# A minibinder against a BrnT family toxin

The target is a BrnT family toxin from Gammaproteobacteria.

Target sequence: MNITFDPAKDRLNIANHGVSLALAARLEWDLMVCREDDREDYGELRLQCFAPIADQLYCVICIEDDDDYRIISLREATPREVRNYARDRQDW

Starting binder sequence: GFDIREAFFALKDKIADFLSSPKKDEKKIEVFFILARNFQVGAAPPEYREKVRKLMNEILKRLRERHLAKGEKVSREEAEKAFEEVVEEVLQ

This is the structural model for those sequences.
Amino acid sequence: MNITFDPAKDRLNIANHGVSLALAARLEWDLMVCREDDREDYGELRLQCFAPIADQLYCVICIEDDDDYRIISLREATPREVRNYARDRQDW
Amino acid sequence: GFDIREAFFALKDKIADFLSSPKKDEKKIEVFFILARNFQVGAAPPEYREKVRKLMNEILKRLRERHLAKGEKVSREEAEKAFEEVVEEVLQ
């Protein structure tokens, strides 16, 4: 599993969310839950994923290719997203 | 202890139900496969997670090669048999 990102997207993410995309390498990807990010027609499969670092859940938008991830954006999850994540982990 | 074979065969019903369910597009199949992999990995003891991830990636690759992941309609019995055969191939 490799984590990559575009430096321009990293600068934008820091400006918008106060965190670097490099933080994605610290996520507990083994505990990730995802769904398709279908807010627009991207022409490719984009994922909205949730995974923790320690006690903090993050939302990551990414493209998966053969178990490698290209990170588009990264932010802390909202309280609603934390509840949904916990439910999704229990219900699988 | 943790039994990898038992863990993978426990996934059979969920895989068969998904693969035999009504019409699904390629993106839904890929999201389901990513979820199935990560739930199996997260349920494993930490020392087994890398091995489980590699084996799941191989299982899912072989299911794709058998046309089951291309939205082809299959019976539940066909999906169960294909999954069992793939698991046996990978665990040999």

All structures and effects described here were computed from models of the interface, and none was measured.

## The binder's second helix and the target's strands

Trial 1 made four substitutions in the starting binder: Asp13Glu, Val31Ile, Leu35Met and Phe39Arg. Asp13, in the first helix, had no lasting contact with the target. On the second helix, Val31 lay against the target's Glu36 and Leu45, Leu35 against Val33, Cys34 and Trp92, and Phe39 against Arg89 and Trp92.

The variant was a better predicted binder and became the parent sequence. Ile31 kept valine's partners and also reached the target's Cys34, Arg35 and Leu47. Met35 held Cys34 and Trp92 but let go of Val33, Arg39 kept phenylalanine's neighbours despite sharing the charge of Arg89, and Glu13 made no lasting contact. Nearby, the binder's Asn38 gained hydrogen bonds to the target's Tyr69 and Trp29 backbone, while contacts with target Asp30 were lost. Isoleucine's extra carbon may have filled the space over the strand more completely, although no substitution could be credited individually.

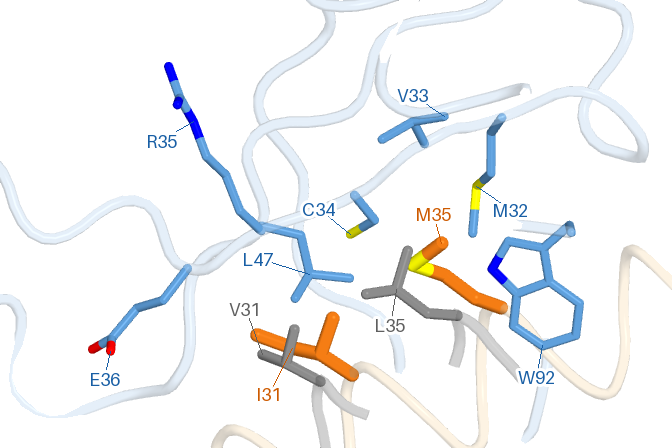
Val31Ile and Leu35Met beside target Cys34, Glu36, Leu47 and Trp92, with old side chains in gray, new ones in orange and target residues in blue. These views use one predicted model apiece and draw its polar contacts as dashes; the text follows the consensus of the predictions, so the two can differ.

Trial 2 combined Leu11Pro, Phe32Tyr, Ala36Lys and Arg39Gly. Leu11, in the first helix, had no regular partner on the target. Phe32 and Arg39 rested on the target's terminal Trp92, which Ala36 only grazed, and Arg39 also met Arg89. Predicted affinity fell sharply, and the variant could not be placed reliably on the target. Proline and glycine both tend to destabilize helices, so the fold may have suffered along with the surface around Trp92.

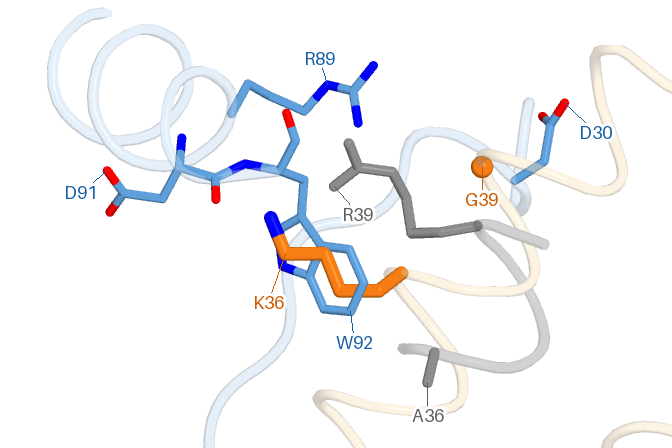
Arg39Gly and Ala36Lys overlaid on the parent's pose, near target Asp30, Arg89, Asp91 and Trp92.

Trial 3 tested Glu30Arg alone, at a second-helix position where glutamate just brushed the target's Leu45. Predicted affinity rose, and the substitution was carried forward. Arg30 lay along Leu45, formed a salt bridge with the target's Glu64 and hydrogen-bonded to that residue's backbone, while the binder's Met35 picked up Val33. Replacing a negative charge with a long, positive side chain probably suited this acidic stretch of the target.

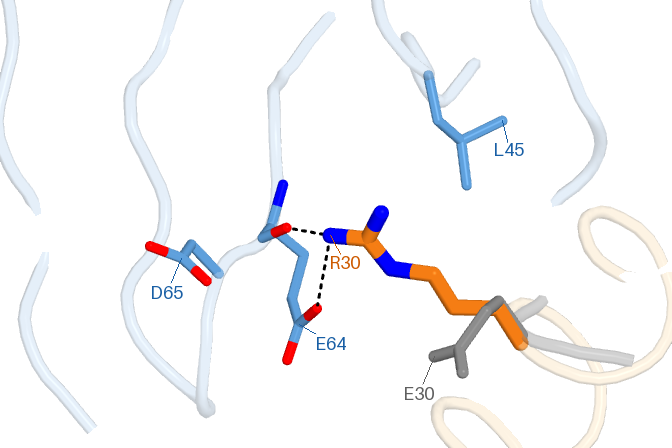
Glu30Arg with target Leu45, Glu64 and Asp65.

In trial 4, Ile31Trp replaced the side chain that covered the target's Cys34, Arg35, Glu36, Leu45 and Leu47. The result was a large predicted loss, with no dependable binding arrangement. The rigid indole ring was probably too big for the space that isoleucine occupied.

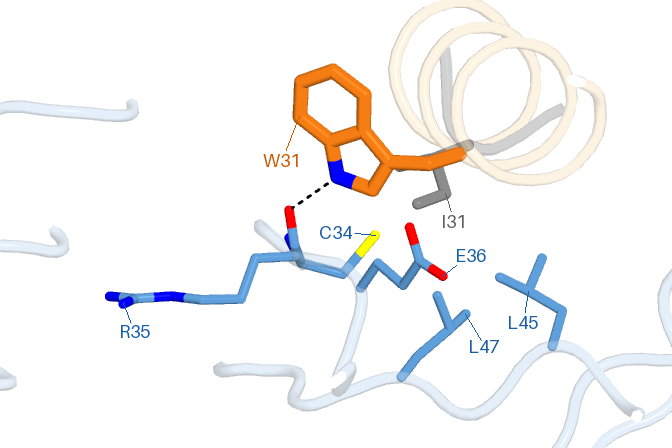
Ile31Trp among target Cys34, Arg35, Glu36, Leu45 and Leu47.

Trial 5 introduced Phe32Tyr, Ile34Ala, Met35Phe and Arg39Val along the second helix. In the parent sequence, Ile34 touched the target's Glu64, Met35 touched Val33 and Cys34, and Phe32, Met35 and Arg39 all met Trp92. Arg39, still near Arg89, also hydrogen-bonded to the backbone of target Met32. The set was predicted to be severely damaging, and the position of the binder became uncertain. A stiff ring in place of flexible methionine might have crowded the strand while the smaller residues gave up contacts, but these effects could not be separated.

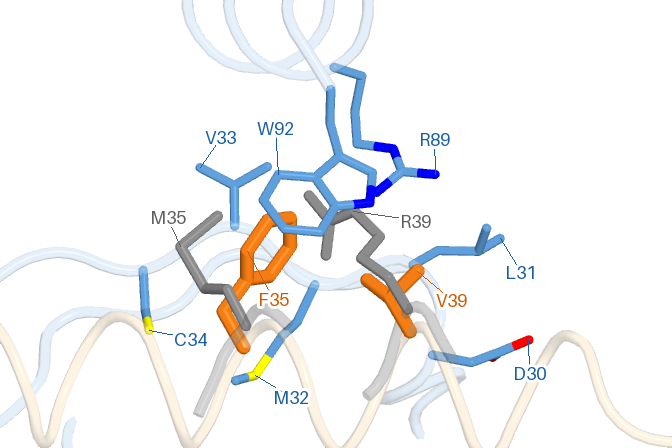
Met35Phe and Arg39Val near target Met32, Val33, Cys34, Arg89 and Trp92.

Trial 6 made the single substitution Ile31Tyr, again at the residue spanning target Cys34 through Glu36, Leu45 and Leu47. This variant was a far poorer predicted binder. Tyr31 hydrogen-bonded to the Cys34 backbone and touched Arg35, but lost Glu36 and both leucines. The binder's Lys14 and Asn38 also lost their hydrogen bonds to the backbones of target Asp91 and Trp29, respectively, though Arg39 gained one to the Trp92 backbone. New hydrogen bonds apparently could not make up for the lost nonpolar fit. As with tryptophan, the ring seemed too large for the site.

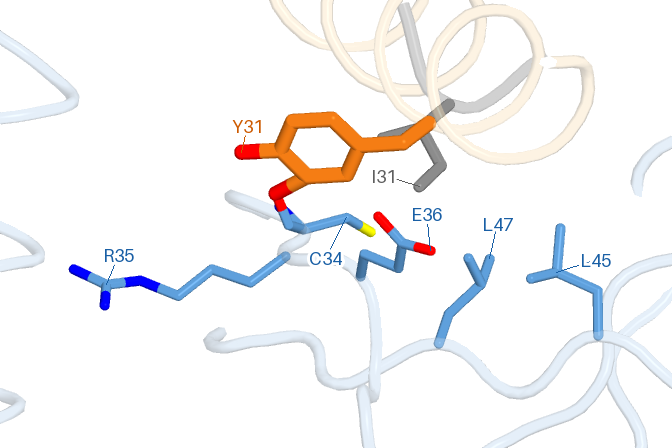
Ile31Tyr with target Cys34, Arg35, Glu36, Leu45 and Leu47.

## Around the target's Glu64 and Asp67

Trial 7 tested Arg37Trp. From the second helix, Arg37 formed salt bridges with the target's Glu64 and Asp67 and a hydrogen bond with Tyr69. Predicted affinity dropped steeply, and no convincing complex emerged. Tryptophan carries no charge to pair with the carboxylates, so the substitution probably removed an electrostatic anchor.

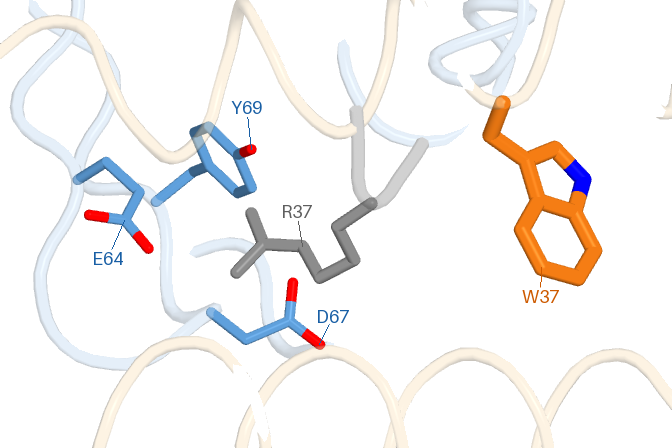
Arg37Trp overlaid on the parent's pose, beside target Glu64, Asp67 and Tyr69.

Trial 8 made Arg30Leu, where arginine touched the target's Leu45 and engaged both the side chain and backbone of Glu64. The variant was a poorer predicted binder. Leu30 retained the Leu45 contact but made neither polar interaction. Together with the earlier glutamate, this suggested that arginine's advantage came from its charged tip, and that nonpolar contact alone could not match it.

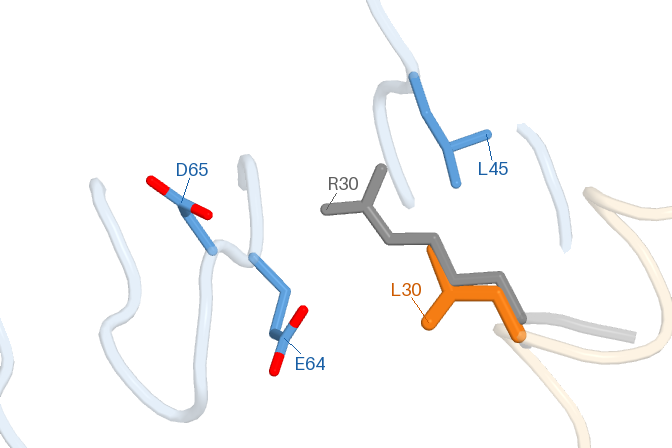
Arg30Leu with target Leu45, Glu64 and Asp65.

Trial 9 brought together Met35Phe, Arg37Tyr, Gly42Ala and Asn57Asp. Met35 sat against the target's Val33, Cys34 and Trp92, Arg37 engaged Glu64, Asp67 and Tyr69, and Gly42 skimmed Asp30. Asn57, on the third helix, hydrogen-bonded to Asp67. A large predicted loss followed, leaving the binding mode unresolved. Target Asp67 would have lost a positive partner and gained a negative neighbour at once, a plausible cause, although the other substitutions may have contributed.

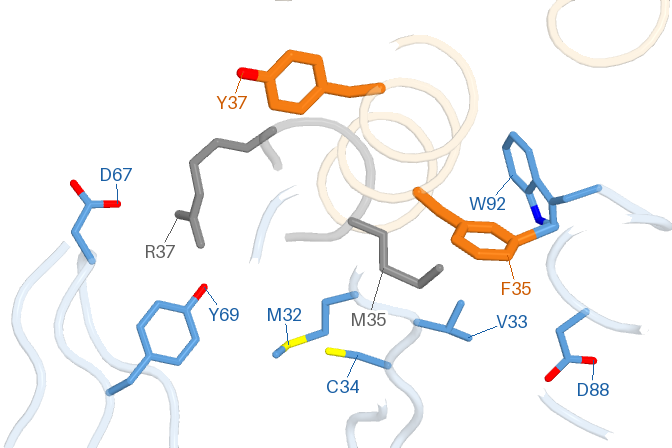
Met35Phe and Arg37Tyr near target Val33, Cys34, Asp67, Tyr69 and Trp92.

Trial 10 comprised Lys27Glu, Arg37Asn, Arg39Met and Arg53Asp. Lys27, early in the second helix, paired with the target's Glu36 and touched Leu45. Arg37 bridged Glu64 and Asp67, Arg39 met the Met32 backbone and Trp92, and Arg53, on the third helix, paired with Asp67 and touched Met1. The combination was predicted to be highly damaging, and the models did not settle on a placement. Every substitution removed a positive charge, and two put acids opposite target acids, probably turning attraction into repulsion.

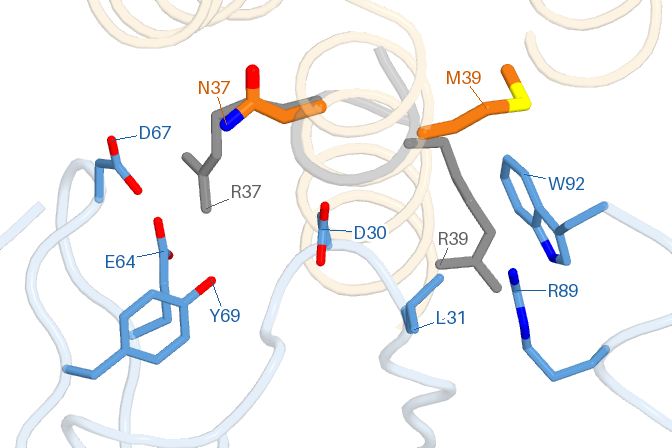
Arg39Met and Arg37Asn overlaid on the parent's pose, near target Glu64, Asp67, Tyr69, Arg89 and Trp92.

Trial 11 applied Lys27Ser, Ile31Ala, Arg39Glu and Arg53Lys. Lys27 and Arg53 had formed salt bridges with the target's Glu36 and Asp67, respectively. Ile31 had covered the patch around Cys34 and Leu47, and Arg39 had lain by Met32, Arg89 and Trp92. The variant was a much poorer predicted binder, without a trustworthy bound structure. Serine and alanine were probably too short to maintain the neighbouring contacts around Glu36 and Leu45. Any benefit from placing a glutamate near target Arg89 was not enough to rescue the set.

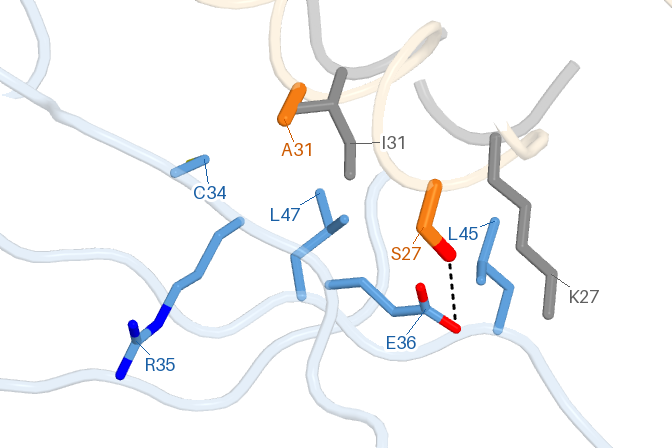
Ile31Ala and Lys27Ser beside target Cys34, Arg35, Glu36, Leu45 and Leu47.

## The target's Asp30 loop and the neighbouring surface

Trial 12 made Phe8Leu in the first helix, Val41His in the second, and Tyr48Lys and Arg62Lys in the third. None of the outgoing residues had a persistent contact with the target in the parent sequence.

The set gave a predicted gain, and all four substitutions were carried forward. Only His41 reached the target, resting against Asp30 and hydrogen-bonding to it. The binder's Arg39 also gained a hydrogen bond to the Asp30 backbone, and Arg53 recovered a salt bridge to its side chain. This polar network offered the likeliest explanation, since histidine can donate a hydrogen bond and valine's side chain cannot. Indirect effects of the other three substitutions remained possible.

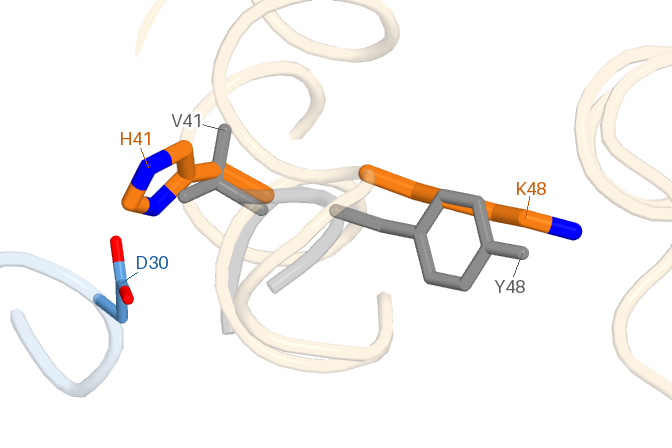
Val41His and Tyr48Lys, shown with target Asp30.

Trial 13 combined Lys27Arg, Phe32Asn, Ile34Phe and Arg39Lys. Lys27 had paired with the target's Glu36, Phe32 had leaned on Trp92, and Ile34 had touched Met32 and Glu64. Arg39 had hydrogen-bonded to the Asp30 and Met32 backbones while contacting Trp92. Predicted affinity fell a long way, and no reliable docking was found. Because every charge was preserved, shape and hydrogen bonding were the more likely causes. Asparagine offers little nonpolar surface, phenylalanine adds bulk, and lysine cannot reproduce arginine's spread of donors.

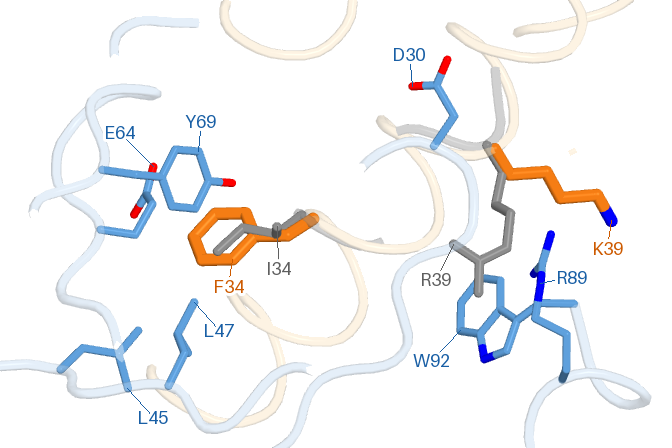
Ile34Phe and Arg39Lys near target Asp30, Leu47, Glu64, Tyr69 and Trp92.

Trial 14 tested Gln40Leu, at a second-helix residue with no sustained target contact. The substitution was predicted to be tolerated, with essentially no change, and the parent sequence was kept. Leu40 likewise stayed clear of the target, which probably explained the indifference. Other contacts shifted without a net effect: the binder's Lys27 and Asn38 reached target Glu40 and Asp30, respectively, while Arg37 lost its Glu64 salt bridge and Arg39 its bond to the Asp30 backbone.

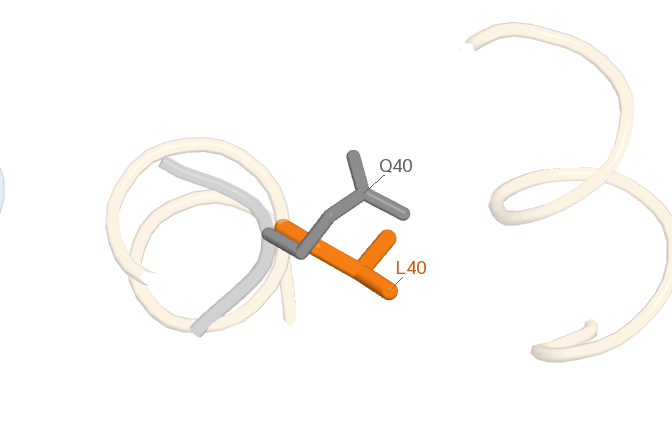
Gln40Leu, with no target residue near enough to be drawn.

Trial 15 introduced Ile31Phe, Arg37Val, His41Arg and Asn57Arg. Ile31 had filled the patch by the target's Cys34 and Leu47, and Arg37 had engaged Glu64, Asp67 and Tyr69. His41 and Asn57 had hydrogen-bonded to Asp30 and Asp67, respectively. The predicted loss was large, and the binder's placement was doubtful. The result was consistent with earlier trials that put a ring at position 31 or removed Arg37, so it said little about the two new arginines.

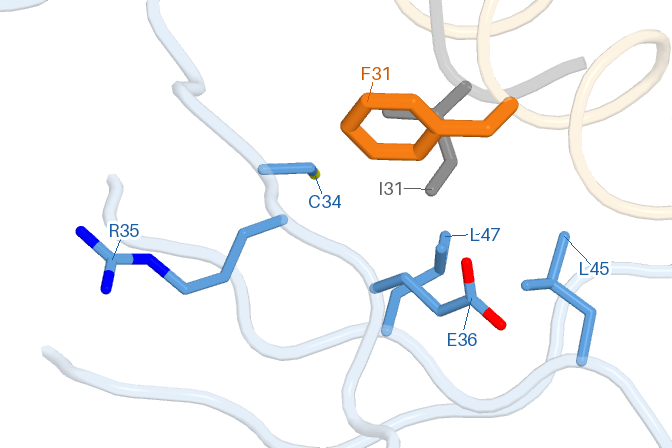
Ile31Phe among target Cys34, Arg35, Glu36, Leu45 and Leu47.

Trial 16 made Lys12Arg, Ala16Ile, Asn38Gln and His41Ile. Lys12 and Ala16, in the first helix, had no consistent target partners. Asn38 touched the target's Trp29 and hydrogen-bonded to its backbone, and His41 bonded to Asp30.

Predicted affinity fell. Arg12 and Ile16 stayed out of the interface, Gln38 touched Met32 instead of Trp29, and Ile41 made only glancing contact with Asp30. The binder's Arg39 also lost its hydrogen bonds to the Asp30 and Met32 backbones. The loop's polar network appeared to have come apart, perhaps because glutamine was too long and isoleucine, like valine, had no side-chain donor.

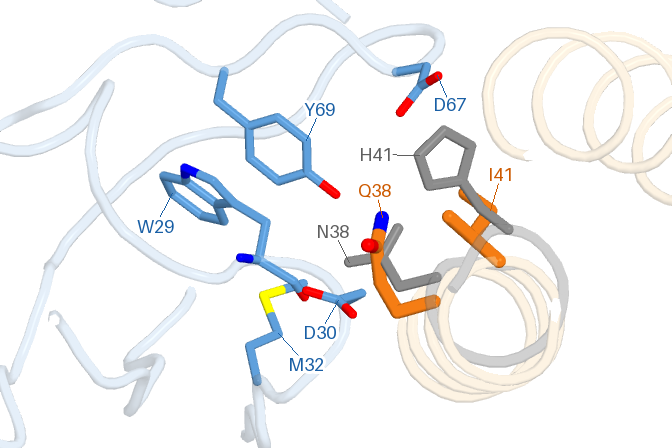
Asn38Gln and His41Ile near target Trp29, Asp30, Met32, Asp67 and Tyr69.

Trial 17 combined Phe32His, Arg37Asn, Arg39Leu and Gly42Ala. Phe32 had rested on the target's Trp92, Arg37 had bridged Glu64 and Asp67, Arg39 had linked the Asp30 and Met32 backbones while touching Trp92, and Gly42 had grazed Asp30. These substitutions were predicted to be strongly damaging and yielded no credible bound arrangement. Losing both arginines probably stripped away too many polar interactions, though the individual contributions remained unknown.

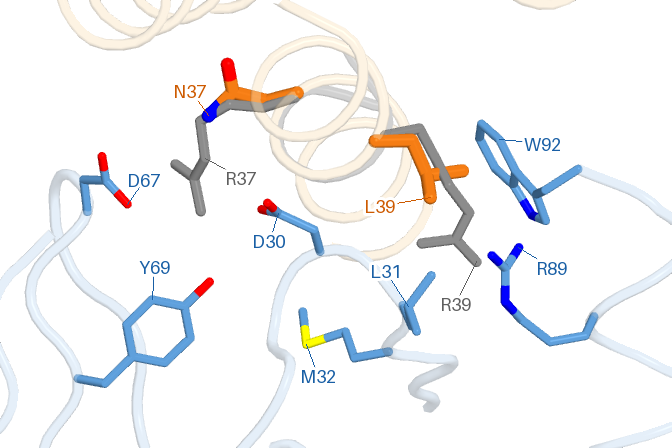
Arg39Leu and Arg37Asn overlaid on the parent's pose, near target Asp30, Met32, Asp67, Tyr69 and Trp92.

## The whole interface

The best design was the variant from trial 12, a far better predicted binder than the starting sequence, with a confidently modelled interface. It carried Phe8Leu, Asp13Glu, Glu30Arg, Val31Ile, Leu35Met, Phe39Arg, Val41His, Tyr48Lys and Arg62Lys.

Final binder sequence: GFDIREALFALKEKIADFLSSPKKDEKKIRIFFIMARNRQHGAAPPEKREKVRKLMNEILKKLRERHLAKGEKVSREEAEKAFEEVVEEVLQ

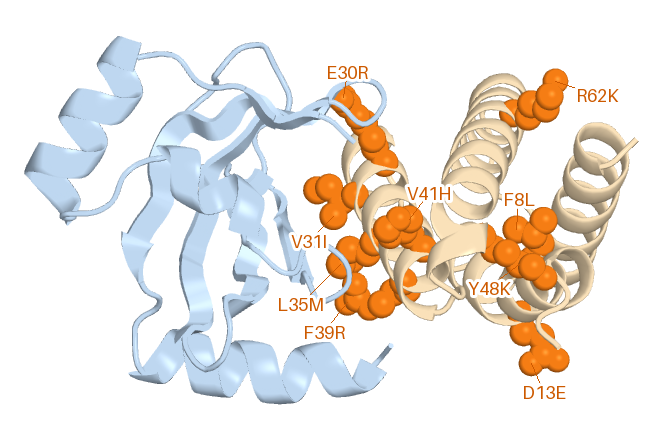
The final complex, with the target in pale blue, the binder in pale orange and side chains that differ from the start as orange spheres.

The predictions favored a second helix with a close-fitting nonpolar centre. Binder position 31 was best served by a medium-sized, branched side chain, isoleucine, over the target's Cys34, Leu45 and Leu47. Ile34 and Met35 continued that surface, and Phe32, Met35 and Ala36 met target Trp92, although these positions were never tested singly.

Around this centre, the predictions favored positive charges and hydrogen-bond donors facing the target's acids. Single substitutions supported Arg30 against Glu64, and Arg37 against Glu64, Asp67 and Tyr69. Evidence from combined substitutions also favored keeping Lys27 by Glu36, Arg53 and Asn57 by Asp67, and Asn38, Arg39 and His41 along the target's Trp29 to Met32 loop.

The predictions argued against aromatic rings at binder position 31 and against exchanging Arg30 or Arg37 for nonpolar residues. Less directly, they disfavored placing acids opposite the target's acids, trimming the central side chains to alanine, and introducing proline or glycine into the helices.